# Side-chain swaps in a minibinder against CCR4-NOT subunit 9

The target is a stretch of subunit 9 of the eukaryotic CCR4-NOT transcription complex. Its site is mostly helical, with a hydrophobic patch bordered by polar and charged residues.

Target sequence: METGSELSKTVAIFIVQKILLDETGLTYICHTYERFYAVGTVLSNMVNQLVETQAVRLLKHVVRCYLRLSDNLRAREALRACLPEPLRDQTFGSLLKGDMVTKRCLTTLLNNLNE

Starting minibinder, 79 residues: SRNERFARRTRELVERAPTASPREIKVLHLQVLDLLREEYARNPAFRALIEVLMDFARSPAAERARREAMREFRAYLNE

Here is the predicted structure of the unmutated complex.
Amino acid sequence: METGSELSKTVAIFIVQKILLDETGLTYICHTYERFYAVGTVLSNMVNQLVETQAVRLLKHVVRCYLRLSDNLRAREALRACLPEPLRDQTFGSLLKGDMVTKRCLTTLLNNLNE
Amino acid sequence: SRNERFARRTRELVERAPTASPREIKVLHLQVLDLLREEYARNPAFRALIEVLMDFARSPAAERARREAMREFRAYLNE
Repeated sequence: METGSELSKTVAIFIVQKILLDETGLTYICHTYERFYAVGTVLSNMVNQLVETQAVRLLKHVVRCYLRLSDNLRAREALRACLPEPLRDQTFGSLLKGDMVTKRCLTTLLNNLNE
Repeated sequence: SRNERFARRTRELVERAPTASPREIKVLHLQVLDLLREEYARNPAFRALIEVLMDFARSPAAERARREAMREFRAYLNE
């Protein structure tokens, strides 16, 4: 069961995810370091919590947020340096075997960061 | 004990969301606002994020995003 703190972050990240899907929203969040950092800090905290909780339902939203952020070139460069290690190192590999869509999203994200 | 209270509230939200009437949906939204307010008060990183979202809040894109996010959050609670 999720705590109130976890649920608060979940609701906020669902809002972020939907904002990022809009081109104006993506530009807004990525326009300043401060906005990008604010979003990235909460996402990074959620990734670290997901290592323990293994909540694939939440992981898919987090991965999609990162993938959308990587469409912005300034954010992509920042993500090359700051993407949480559990997203690079197969920590979620077994969990994602049951979620091919999220696995593809993560693969695409990592490919974007290698360009 | 504050964590225990939040855990109980979370369980109650999950149990109600699948069959929620319009009034129950409004109660759910108020409970979500309380959760956000409490985390905002105690977590500087979360506070910074909420301030980014509030600055964007006046656009039609932000209103659509909030509606869609709440719908998805309700579905999330039902799983």

All structures and binding effects here are computed, not measured in experiments.

Initially, binder helices 2, 3 and 4 cover the patch around target V11, F14, I15, V16 and I19. Each candidate is made from, and compared with, the working design, meaning the best one so far. Swaps are always in the binder.

## Y76F

Binder Y76, in helix 4, hydrogen bonds to target E2 and lies against E2, T10, F14, R57 and L58. With phenylalanine, predicted affinity is lower. The ring keeps its other neighbours and the backbone hydrogen bond to R57, but loses E2, suggesting that the hydroxyl contributes.

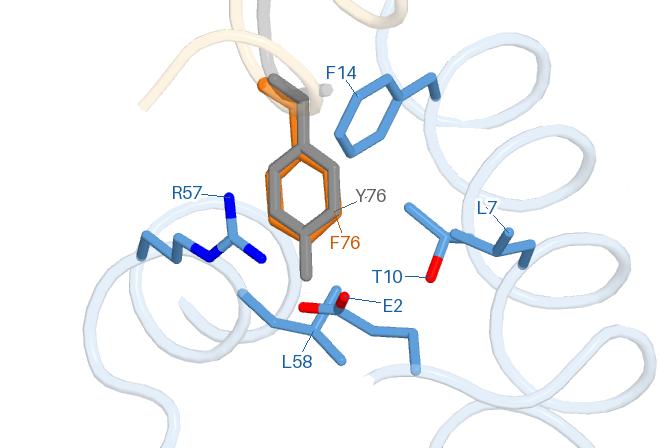
Y76F, with the old side chain in gray, the new one in orange, and target residues including E2, F14 and R57 in blue. These views use one predicted model apiece and draw its polar contacts as dashes; the text counts only contacts that most of the models share.

## L53D

In helix 3, binder L53 rests on target I15 and V16. The aspartate candidate is predicted to bind far worse. It cannot be placed reliably, but burying a charge against hydrophobic side chains is the likely cost.

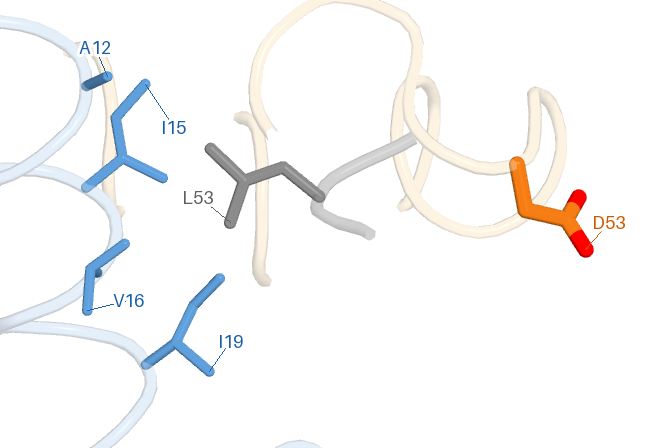
L53D overlaid on the earlier design's pose, with target A12, I15, V16 and I19.

## F56Y

Binder F56, further along helix 3, contacts target I19, T24, G25 and Y28. Adding a hydroxyl is predicted to be harmless, with no real gain. Tyrosine makes a backbone hydrogen bond to Y28 but leaves T24, and binder R64 loses its salt bridge to target D22. These changes may cancel.

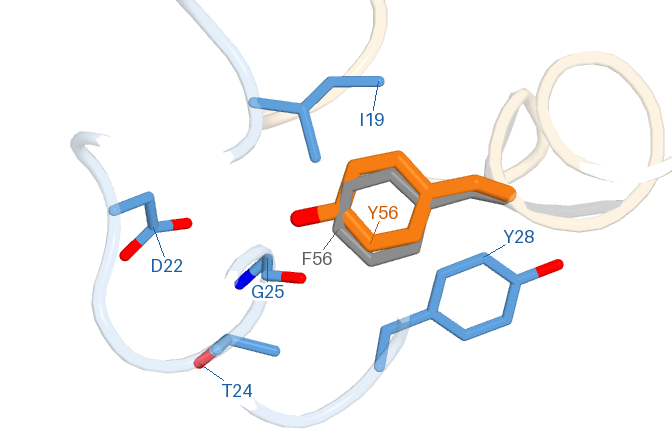
F56Y among target I19, D22, T24, G25 and Y28.

## L53Y

This swap puts tyrosine where binder L53 meets target I15 and V16. The candidate scores below the working design. Tyrosine touches I15 and I19, and the binder shifts, bringing helix 1 onto the target while helix 2 loses contacts. The ring is probably too bulky for leucine's space.

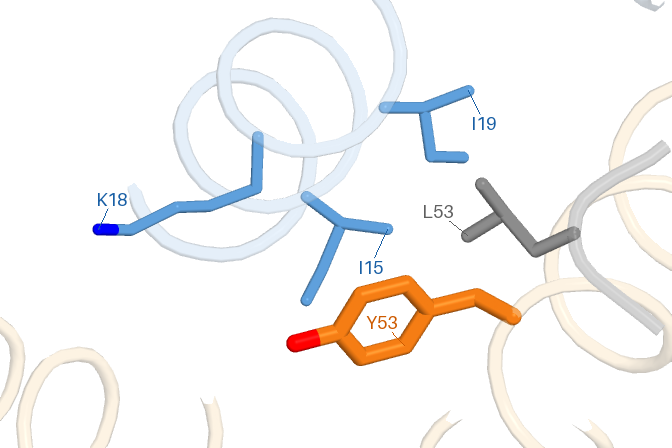
L53Y with the old binder overlaid on the new pose, near target I15, K18 and I19.

## E72V

Binder E72, in helix 4, forms a salt bridge with target K18, hydrogen bonds to H61 and leans on F14. Valine makes a much poorer predicted binder, and no trustworthy pose emerges. Its short, branched side chain may give up the polar interactions while offering little in exchange.

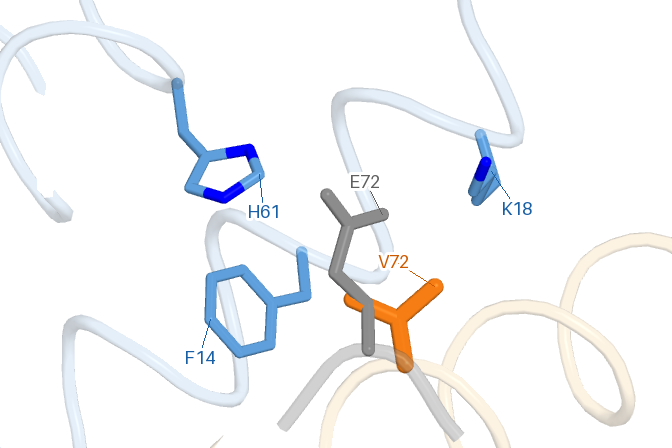
E72V with target F14, K18 and H61.

## L77M

Near the end of helix 4, binder L77 only grazes target L7. Methionine leaves predicted affinity about the same. It sits more fully against L7, but binder F73 loses target T10, perhaps an even trade. The starting sequence remains the working design.

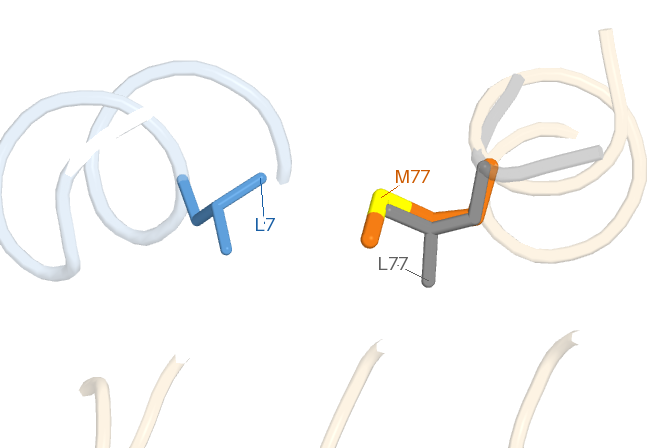
L77M beside target L7.

## F46M

Binder F46, in helix 3, sits against target S8, K9 and A12. Predicted affinity is much higher with methionine, and F46M is carried forward.

M46 keeps S8 and K9 and reaches target V42. Meanwhile, binder L53 trades target V16 for A12, and binder M70 picks up target I15. A flexible hydrophobic chain plausibly fits here better than a rigid ring, letting nearby residues settle.

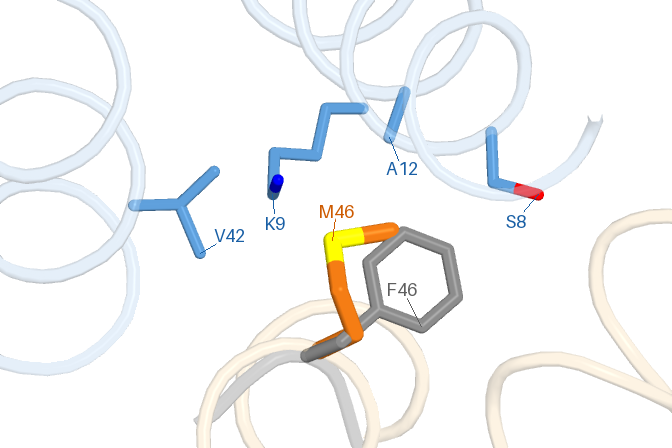
F46M with target S8, K9, A12 and V42.

## A48P

Binder A48, in helix 3, has only marginal contact with target A38. The proline candidate scores level with the working design and is not kept. Proline meets A38 more closely, while binder L35, M46 and L49 lose some packing, which may offset any benefit.

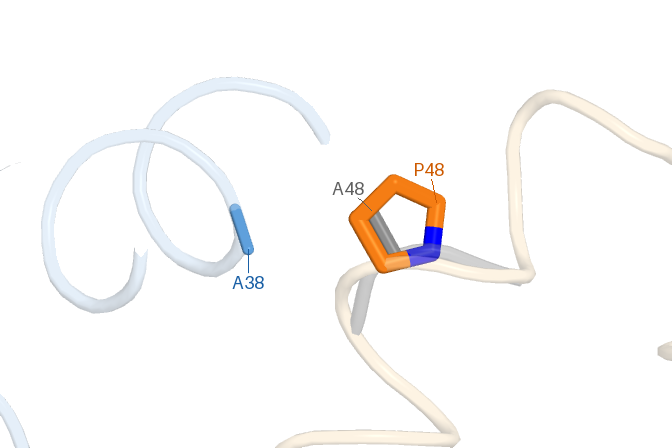
A48P next to target A38.

## A7V

In helix 1, binder A7 has no consistent contact with the target. Valine is predicted to bind about as well. It just brushes target L7, probably too lightly to matter.

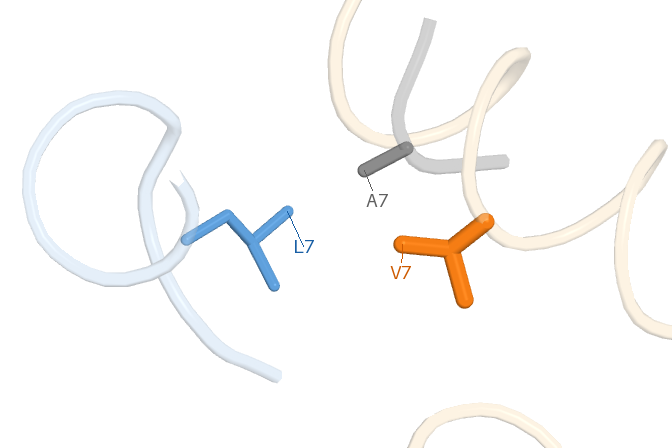
A7V near target L7, with the old binder overlaid on the new pose.

## L35G

Binder L35, in helix 2, now covers target G4, L7 and S8. Removing its side chain is predicted to be harmless, though not helpful. Glycine makes no lasting contact, and binder V32 and E39 let go of target V11 and S5, respectively. New packing may compensate: binder F6 reaches target S8 and V11, and binder H29 reaches target I15.

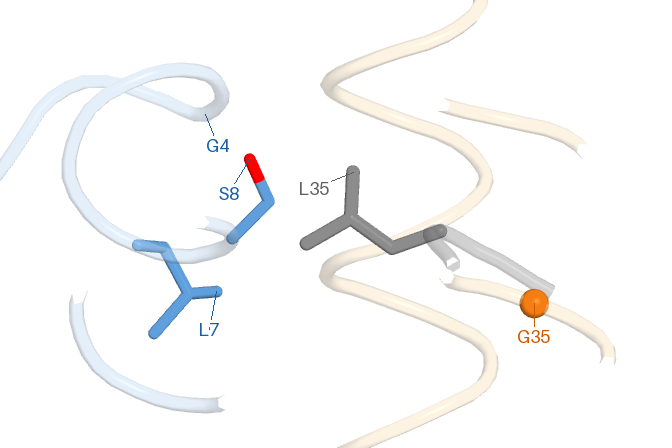
L35G with target G4, L7 and S8.

## E72Y

In the working design, binder E72 touches target F14 and H61 and pairs with K18. With tyrosine, predicted affinity hardly moves. The ring lies against F14 and K18, and contacts rearrange along binder helices 1 and 2. The salt bridge therefore looks replaceable, perhaps because a large ring supplies packing that valine cannot.

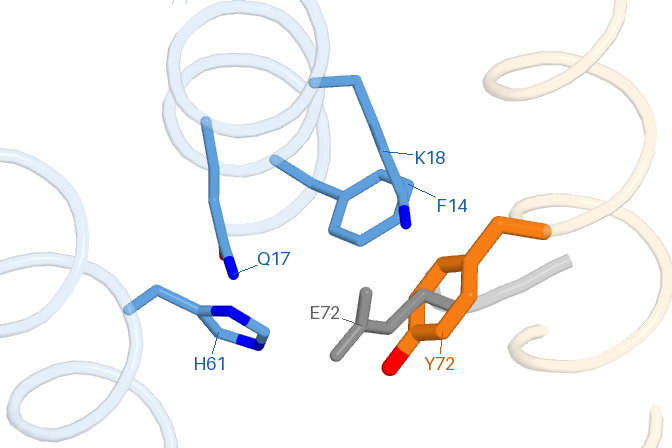
E72Y with target F14, Q17, K18 and H61.

## E72D

Aspartate shortens the same binder glutamate, the partner of target F14, K18 and H61. The result is an equally good predicted binder. D72 loses H61 but retains F14 and the K18 salt bridge, which apparently suffice. Glutamate stays in the working design.

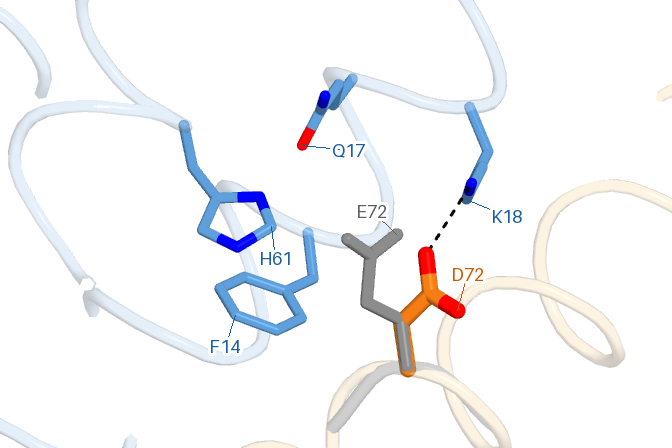
E72D beside target F14, Q17, K18 and H61.

## R64L

Binder R64, in helix 4, makes a salt bridge with target D22. The leucine candidate scores about the same as the working design. Leucine scarcely reaches D22, and the pose shifts toward contacts through binder F6 and L33, away from V32 and L35. The charge pair may be worth little, as is common at interface edges, or the repacking may cover its loss.

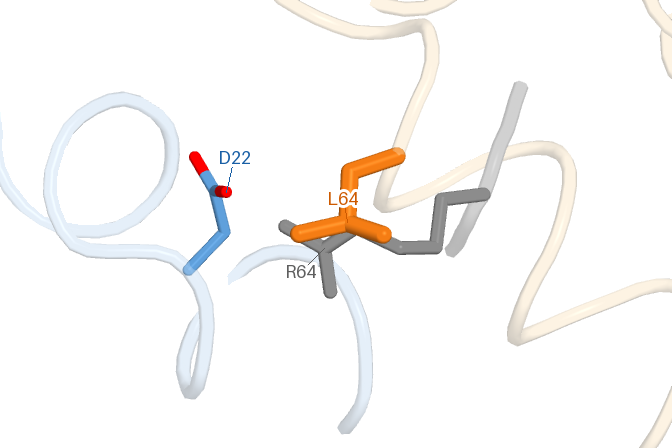
R64L near target D22.

## F73I

From helix 4, binder F73 spans target L7, T10, V11 and F14. Isoleucine is predicted to bind better, so F73I joins F46M in the working design.

I73 keeps V11 and F14, gives up L7 and T10, and adds target I15. Binder F6 and A7 move onto target L7, S8 and V11 as binder V32 and L35 lose contacts. The smaller side chain may suit the centre of the patch better. Similar rearrangements accompanied neutral swaps, so that movement alone is unlikely to explain the gain.

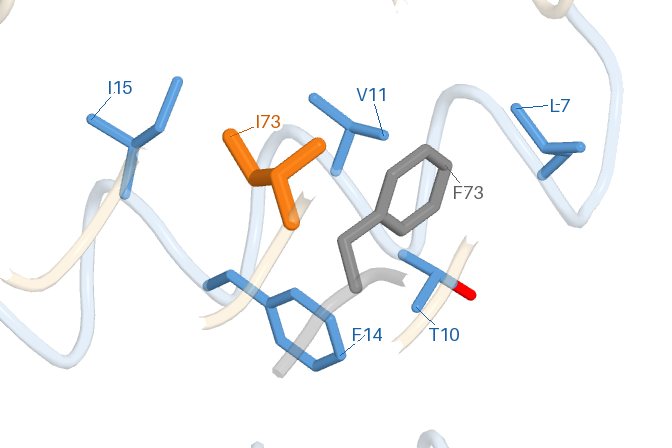
F73I among target L7, T10, V11, F14 and I15.

## A7I

Binder A7 now rests against target L7. Enlarging it to isoleucine leaves predicted affinity essentially unchanged. It meets the same leucine, while binder F6 and L77 lose their hold on it and binder A65 gains target K18. The extra bulk seems merely to redistribute packing.

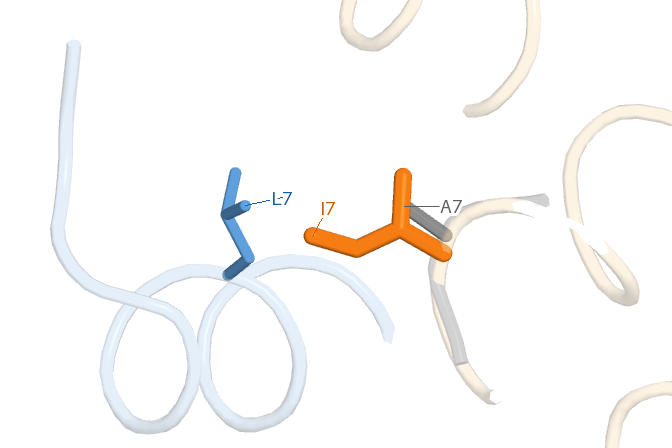
A7I beside target L7.

## E39Q

Binder E39, in helix 2, now only skims target G4, S5 and S8. Glutamine is predicted to be neither helpful nor harmful. It settles against S8, and the charge here appears to matter little.

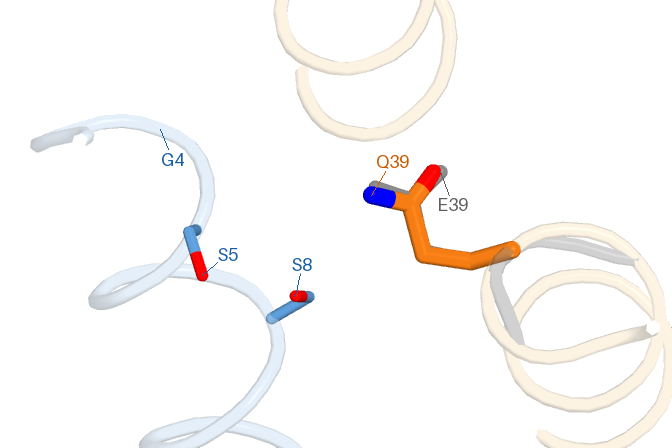
E39Q with target G4, S5 and S8.

## F46M+F73I

The best design overall is F46M+F73I, a far better predicted binder than the start, with a confidently modelled interface.

Final sequence: SRNERFARRTRELVERAPTASPREIKVLHLQVLDLLREEYARNPAMRALIEVLMDFARSPAAERARREAMREIRAYLNE

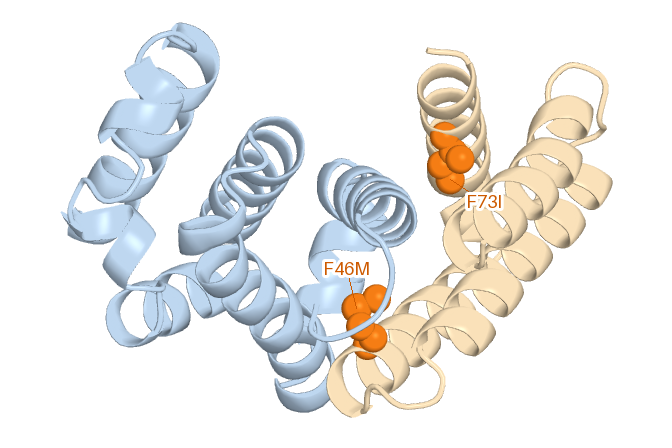
The final complex, with the target pale blue, the binder pale orange, and the swapped side chains M46 and I73 as orange spheres.

## What this target wants from a binder

The predictions favor well-fitted hydrophobic side chains over sheer bulk. Binder L49, V52, L53 and F56 in helix 3 cover the surface around target I15, V16, I19 and Y28, while helix 4 covers target V11, F14 and K18. Methionine at binder position 46, reaching target V42, and isoleucine at 73, reaching target I15, are each preferred to phenylalanine.

At the border, they favor tyrosine over phenylalanine at binder position 76, although its hydrogen bond to target E2 is absent from the final model. Position 72 accepts an acid or a tyrosine against target F14 and K18. The swaps tried at binder positions 7, 35, 39, 48, 56, 64 and 77 make little predicted difference.

The predictions argue against aspartate or tyrosine in place of binder L53, and against valine at 72, though these were tried only in the starting design.